Antibody replacements against the ribonuclease P protein component

The target, from Actinomycetota: MIDSIRYRWEFAQLRSDGQYRRSGPIGLRWIRDGELPAPRVAFAIGKGVGNAVQRNRIRRRLRELLRSFDQHEQIVPGRYLFIVSQQATTSSFDDLRTHLSRLIGSE

The starting antibody Fv: VH: EVQLVESGGGLVQPGGSLRLSCAASGFTISDRAIHWVRQAPGKGLEWVASIYPEDDLTYYADSVKGRFTISADTSKNTAYLQMNSLRAEDTAVYYCARLANDERGGSINSFGYWGQGTLVTVSS VL: DIQMTQSPSSLSASVGDRVTITCRASQDNVYGLAWYQQKPGKAPKLLIYSATNLQSGVPSRFSGSRSGTDFTLTISSLQPEDFATYYCQQRNLKLQQFTFGQGTKVEIK

Folding the sequences together gives this model.
Amino acid sequence: MIDSIRYRWEFAQLRSDGQYRRSGPIGLRWIRDGELPAPRVAFAIGKGVGNAVQRNRIRRRLRELLRSFDQHEQIVPGRYLFIVSQQATTSSFDDLRTHLSRLIGSE
Amino acid sequence: EVQLVESGGGLVQPGGSLRLSCAASGFTISDRAIHWVRQAPGKGLEWVASIYPEDDLTYYADSVKGRFTISADTSKNTAYLQMNSLRAEDTAVYYCARLANDERGGSINSFGYWGQGTLVTVSS
Amino acid sequence: DIQMTQSPSSLSASVGDRVTITCRASQDNVYGLAWYQQKPGKAPKLLIYSATNLQSGVPSRFSGSRSGTDFTLTISSLQPEDFATYYCQQRNLKLQQFTFGQGTKVEIK
Repeated sequence: MIDSIRYRWEFAQLRSDGQYRRSGPIGLRWIRDGELPAPRVAFAIGKGVGNAVQRNRIRRRLRELLRSFDQHEQIVPGRYLFIVSQQATTSSFDDLRTHLSRLIGSE
Repeated sequence: EVQLVESGGGLVQPGGSLRLSCAASGFTISDRAIHWVRQAPGKGLEWVASIYPEDDLTYYADSVKGRFTISADTSKNTAYLQMNSLRAEDTAVYYCARLANDERGGSINSFGYWGQGTLVTVSS
Repeated sequence: DIQMTQSPSSLSASVGDRVTITCRASQDNVYGLAWYQQKPGKAPKLLIYSATNLQSGVPSRFSGSRSGTDFTLTISSLQPEDFATYYCQQRNLKLQQFTFGQGTKVEIK
């Protein structure tokens, strides 16, 4: 199960206490929290990335991939903010899968 | 070494005002939430307010909403609690606190650093 | 909001006793459960976080456990320095609030 980051303080905590890493067109700010019942995710997809339809499509594709990873117990509970660049709009589904696997994998 | 030092407590009449200070050292308050927790004499702990200084986010317990204002001056590395319309039930030792997490980890939901407290007495 | 009820309100015990303090949550979505020790005139000290994790520098005679909405702090063999008041605490995700139990005073018999 994948849940959503919902509250302003959660984003503030990610900014202050979270770690950062990047794979291709996707950055990740994240913090582990074993007390959460499920991973909480959010996507930062600026207007410069695309129009509303394009941004919603990227969001849906990334959530689909994250849901798939979590089915195999790959996502540790915590908060995950995915920062999406324009280049993600031209990435294949398999490329996005590879980048997400690198970001949410171990370490 | 992380330190929090409260000041500004004292005796005040009901309906009066008082401003508490929480001077931080060993970390930069713009990077951390600061919290106020109070304890009435002989009573338990009660969370009062929180601030995320860089995000300009504040949160208050229902018992103090509308009367208390938490703020921060990042140039002085100090948080403040402005207490207005004080009542007898606000009489307490006021602690400032920070979550336990550091650069190497630790609890992100629990208070690991506390000041020694400052006493506020609201009495006629 | 989640209410935390501690029991007992106070207890008397002898050095060497096993002491158990319970904190019961009104709902099953508790987040950030912690245990604190407080001695008279002092600030609280964090003992246990995330229900079961021992804070660095805290003696191993302290332990925490969870069963559903019941959270337990155990002191396996009470020492003279353990006479204090103990509080549980949780954090509300939605409202970003912290809620403490009312406290349990541990006194020497």

The heavy chain meets a helical stretch of the target from R8 to D17 and reaches I31, D33 and E35. The light chain gathers around target W9 and contacts Y7, D33, E35, L36 and R79. Numbering is sequential along each chain. All structures here are computed, and the outcomes are judged from them without measurement. Each mutant is built from and compared with the incumbent, the best design so far.

What happens with heavy-chain L57Q and G105N plus light-chain L93E and L95E?

Prediction: The modelled interface improves greatly, and this mutant becomes the incumbent. Light-chain E93 trades leucine's packing on target L36 for salt bridges with R40 and R79, which plausibly outweigh its closeness to acidic E10. Heavy-chain Q57 adds a hydrogen bond to target R8. The other replacements make no lasting contact, and individual contributions cannot be separated.

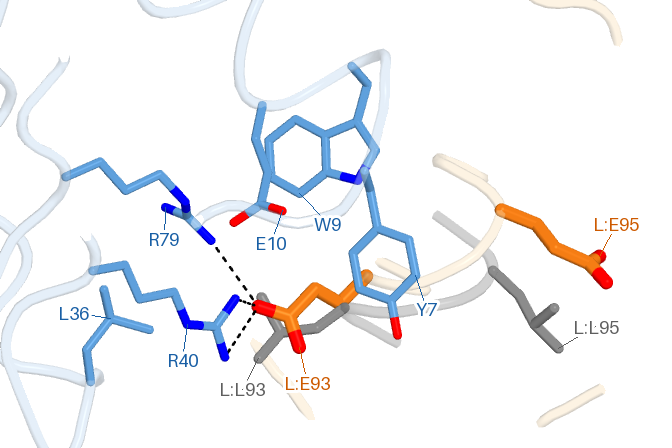
Light-chain L93E and L95E, old side chains gray and new ones orange, with target W9, E10, R40 and R79 in blue. Dashes in these pictures mark polar contacts in a single prediction; some don't hold up in repeat predictions, and the text doesn't count them.

How do heavy-chain A33N and Q57L fare with light-chain E93L?

Prediction: They are strongly disfavored, and the calculation finds no reliable binding position. The restored leucines cannot make the side-chain hydrogen bond to target R8 or the bridges to R40 and R79, though A33N may also contribute.

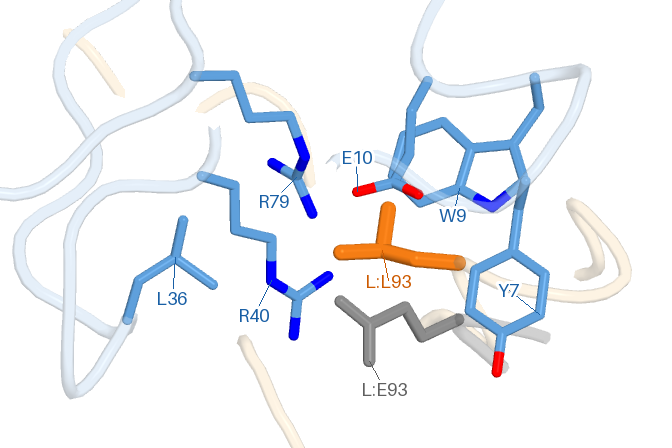
Light-chain E93L on the incumbent's pose, near target W9, R40 and R79.

What about heavy-chain N101R and I108V with light-chain E93P and Q96I?

Prediction: The modelled interface deteriorates sharply. The antibody moves to another surface, where heavy-chain R101 pairs with target D70 and light-chain I96 rests on H72. Proline lacks both the charge and the backbone NH of light-chain E93, which may undermine the original site.

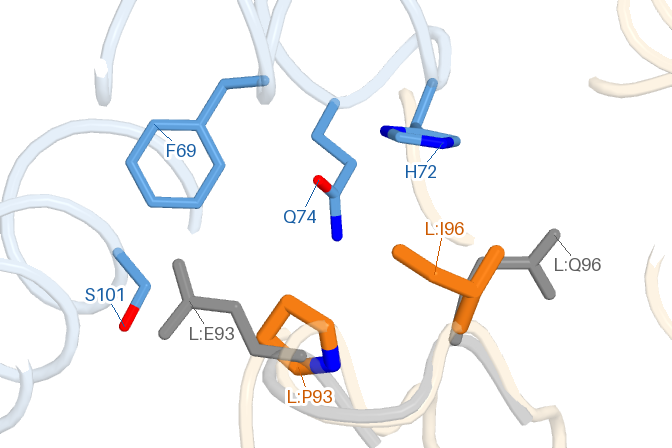
Light-chain E93P and Q96I near target H72, Q74 and S101, with the incumbent overlaid on the mutant's pose.

What follows from heavy-chain D55E, Q57L and N101R with light-chain E93K?

Prediction: These are predicted to destabilize the complex severely, leaving its arrangement uncertain. Lysine would face target R40 and R79 with a like charge, a plausible source of repulsion.

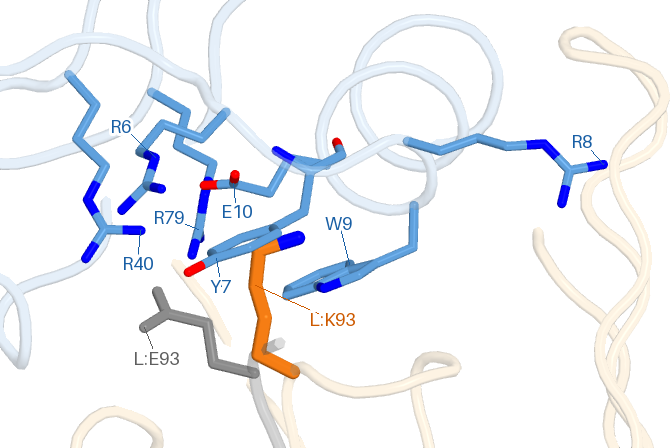
Light-chain E93K on the incumbent's pose, near target E10, R40 and R79.

How does the heavy chain take Y52W, P53D, Q57K and Y59D?

Prediction: Predicted binding is reduced. Heavy-chain D59 gains a salt bridge to target R8 but gives up tyrosine's packing and hydrogen bond at W9. K57 loses glutamine's hold on R8, while W52 still lies against target A12 and Q13. The new charge pair apparently does not offset the losses.

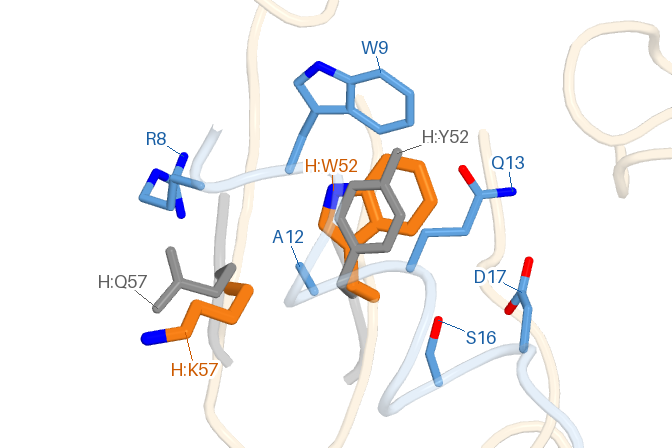
Heavy-chain Y52W and Q57K beside target R8, A12, Q13 and S16.

What do heavy-chain S30T and I108Y do alongside light-chain G32H?

Prediction: The calculation heavily disfavors them and yields no dependable pose. Heavy-chain I108 fits against target I31 and D33, and the light-chain G32 backbone bonds to E35. Larger side chains may crowd either spot.

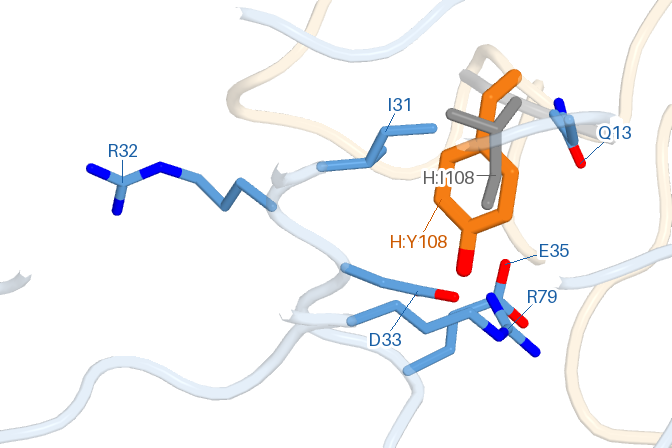
Heavy-chain I108Y on the incumbent's pose, near target Q13, I31 and D33.

And heavy-chain P53L and I108K with light-chain Y31R?

Prediction: Predicted binding falls steeply, with no settled placement. The incumbent's light-chain Y31 packs on target D33 and E35 and hydrogen-bonds to D33 and R79. Arginine might suit the acids but repel R79, and heavy-chain K108 would put a charge beside hydrophobic target I31.

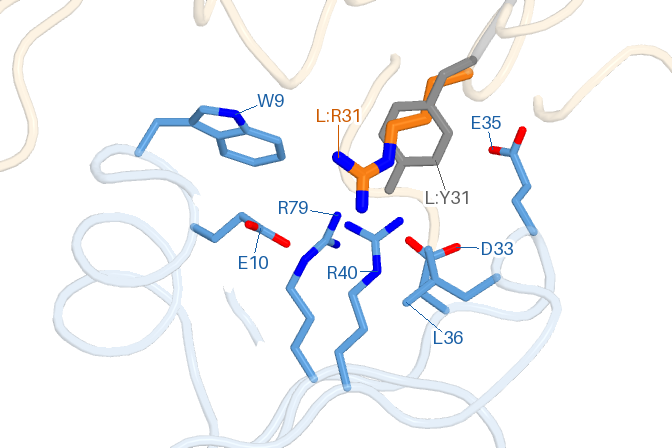
Light-chain Y31R on the incumbent's pose, near target D33, E35 and R79.

What comes of heavy-chain S30Y, Y52L and Y59V with light-chain Q96T?

Prediction: The modelled interface deteriorates badly, and no trustworthy complex emerges. Heavy-chain Y52 covers target A12, Q13 and S16, while heavy-chain Y59 and light-chain Q96 touch W9. Smaller side chains probably cover this helix less well.

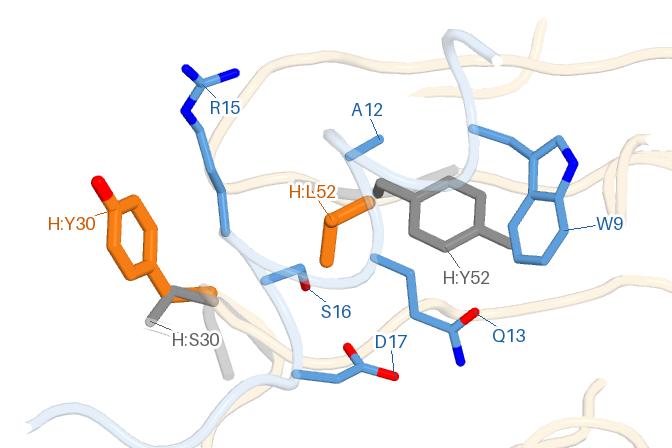
Heavy-chain Y52L and S30Y on the incumbent's pose, near target A12, Q13 and S16.

How do heavy-chain Y52E and I108Y combine with light-chain Y31E?

Prediction: They are strongly disfavored, and the antibody's position is unresolved. Two contacting aromatic rings become acids, with light-chain E31 likely to be repelled by target D33 and E35.

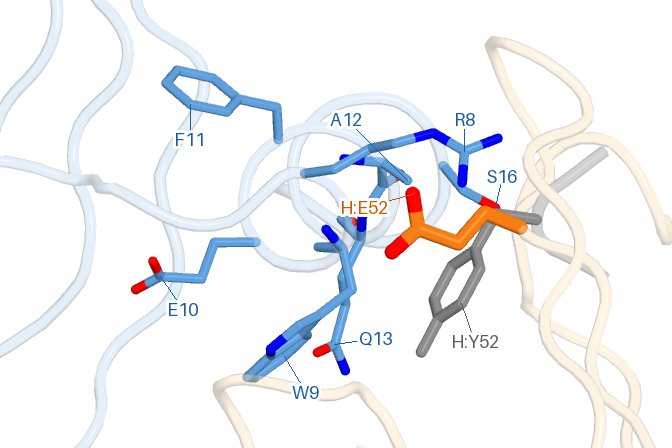
Heavy-chain Y52E on the incumbent's pose, near target W9, A12 and Q13.

What is the effect of heavy-chain S30R and D55E with light-chain E93G?

Prediction: A large destabilization is predicted, without a credible pose. Glycine cannot bridge to target R40 and R79. Heavy-chain E55 keeps the charge that pairs with target R15, but its extra length may fit poorly.

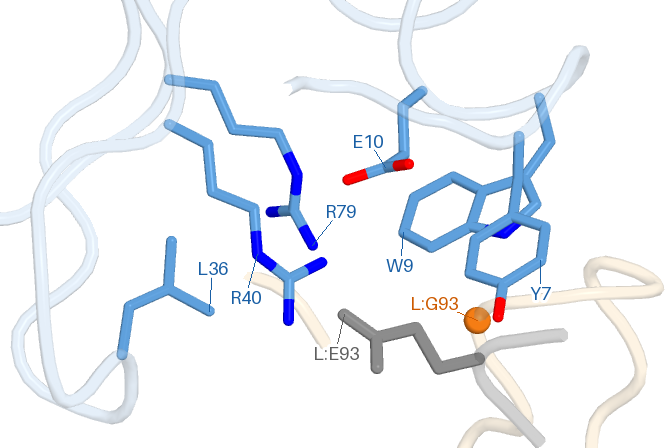
Light-chain E93G on the incumbent's pose, near target W9, R40 and R79.

What about heavy-chain S30G and R32T with light-chain Y31L?

Prediction: Predicted binding is reduced. Light-chain L31 packs on target W9 but loses tyrosine's hydrogen bonds to D33 and R79, and the bridge from light-chain E93 to R79 also disappears. The heavy-chain positions only graze the target, so the tyrosine is the likelier loss.

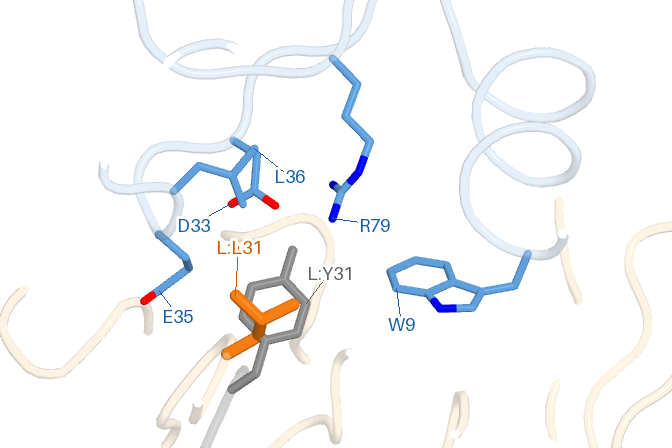
Light-chain Y31L among target W9, D33, E35 and R79.

How do heavy-chain R32K and Y59N fare with light-chain G32P and Q96R?

Prediction: The modelled interface deteriorates greatly, with no convincing arrangement. Two side chains that pack on target W9 are replaced, and proline removes the backbone NH that light-chain G32 can offer target E35.

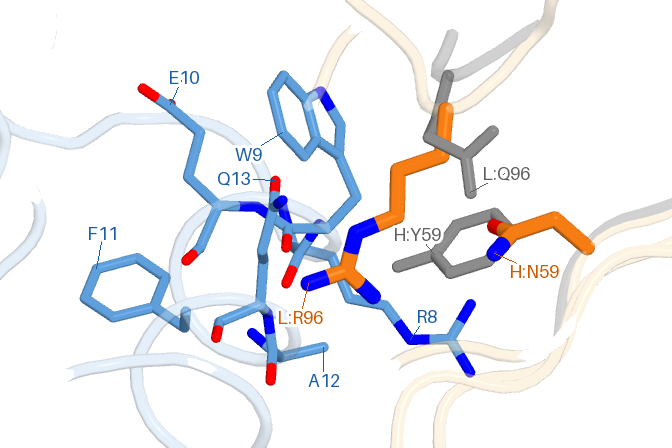
Light-chain Q96R and heavy-chain Y59N on the incumbent's pose, around target W9.

What happens with heavy-chain R32N, Y59R and L99F plus light-chain Q96R?

Prediction: The calculation disfavors this mutant by a wide margin and cannot place it reliably. Arginines would flank target W9 near positively charged R8, perhaps an unfavorable gathering of charge.

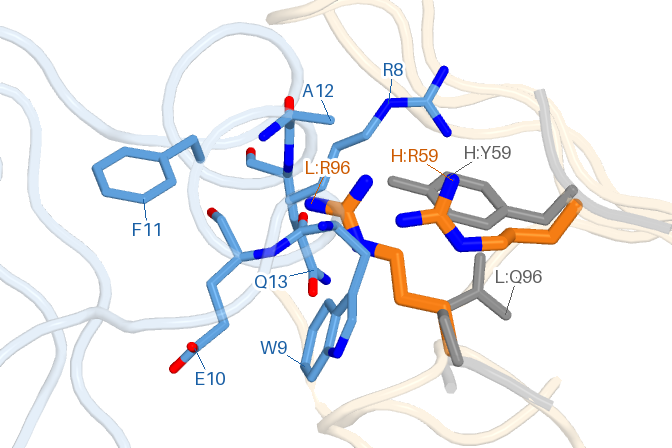
Heavy-chain Y59R and light-chain Q96R on the incumbent's pose, near target R8 and W9.

What do heavy-chain E54G and S110A do with light-chain R91S?

Prediction: Predicted binding is greatly reduced. Heavy-chain G54 loses packing on target R15, and light-chain S91 reaches neither W9 nor Q13 as arginine does. Hydrogen bonds from heavy-chain N101 to target D17 and heavy-chain I108 to Q13 vanish too, suggesting wider loosening.

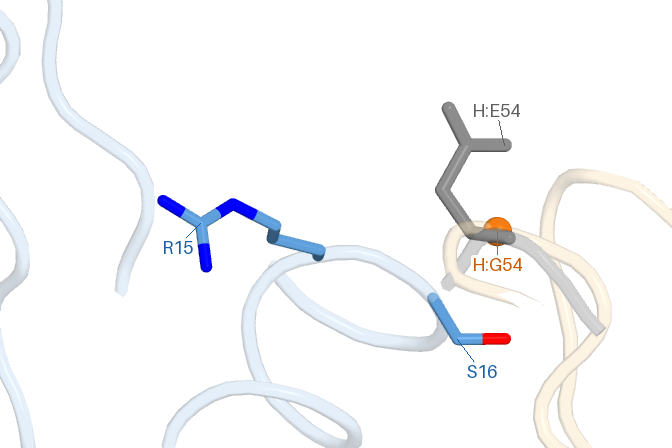
Heavy-chain E54G beside target R15 and S16.

What follows from heavy-chain A33F and N101R with light-chain Q96I?

Prediction: The modelled interface improves, and this mutant becomes the incumbent. The pose shifts, with heavy-chain F33 packing on target W9 and A12 where alanine offered a backbone bond to D17. Light-chain I96 keeps contact with W9, while heavy-chain R101 loses asparagine's bond to D17 and has no stable partner. Added hydrophobic contact is a plausible explanation, though no replacement is tested alone.

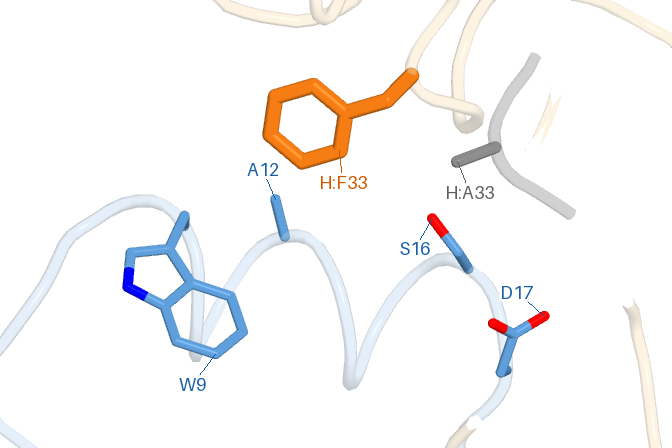
Heavy-chain A33F beside target W9, A12, S16 and D17.

How does the heavy chain take Y52L, Q57N and Y59K?

Prediction: The set is predicted to destabilize the complex substantially. Heavy-chain L52 and N57 lose hydrogen bonds to the backbone of target A12 and R8, probably because leucine lacks a hydroxyl and asparagine is too short. K59 loses what was only a faint contact, and F33 no longer packs on target A12.

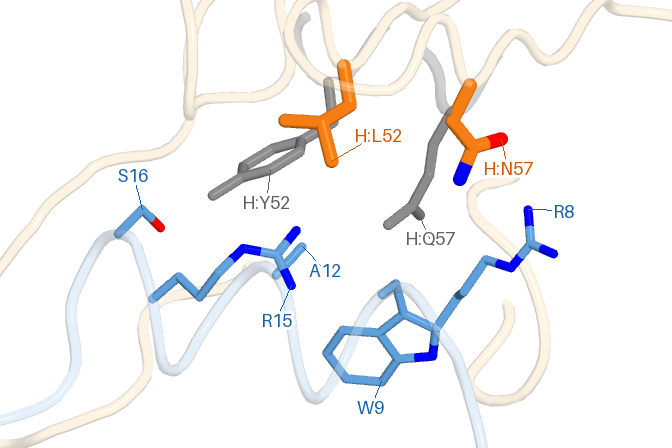
Heavy-chain Y52L and Q57N near target R8, A12 and R15.

The best design carries heavy-chain A33F, L57Q, N101R and G105N with light-chain L93E, L95E and Q96I. Its interface is confidently modelled, and predicted binding is greatly improved over the start.

Its sequence: VH: EVQLVESGGGLVQPGGSLRLSCAASGFTISDRFIHWVRQAPGKGLEWVASIYPEDDQTYYADSVKGRFTISADTSKNTAYLQMNSLRAEDTAVYYCARLARDERNGSINSFGYWGQGTLVTVSS VL: DIQMTQSPSSLSASVGDRVTITCRASQDNVYGLAWYQQKPGKAPKLLIYSATNLQSGVPSRFSGSRSGTDFTLTISSLQPEDFATYYCQQRNEKEIQFTFGQGTKVEIK

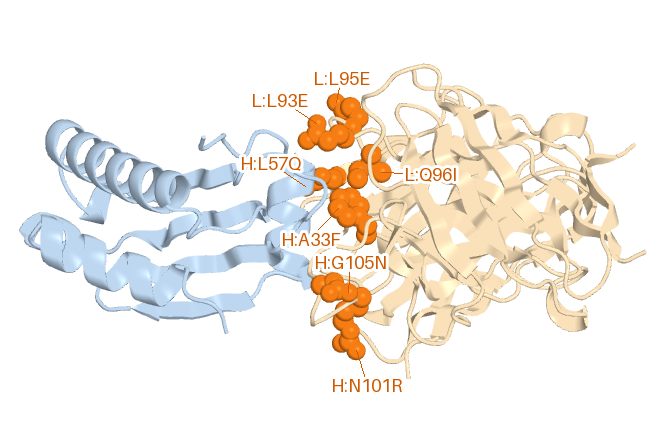
The whole final complex, target pale blue and antibody pale orange, with side chains that differ from the start as orange spheres.

The predictions favor enclosing target W9 with aromatic or hydrophobic side chains at heavy-chain 33 and light-chain 31 and 96, alongside light-chain R91. They favor acids at light-chain 93, facing target R40, and heavy-chain 54 and 55, facing R15. Heavy-chain Y52 and Q57 supply hydrogen bonds to the target helix backbone, light-chain Y31 bonds to target D33 and R79, and light-chain G32 offers its backbone to E35.

The calculations disfavor mutants that remove the acid at light-chain 93, replace the tyrosines at light-chain 31 or heavy-chain 52, put arginine at light-chain 96, or enlarge light-chain G32. Because replacements always come in groups, each preference remains an inference.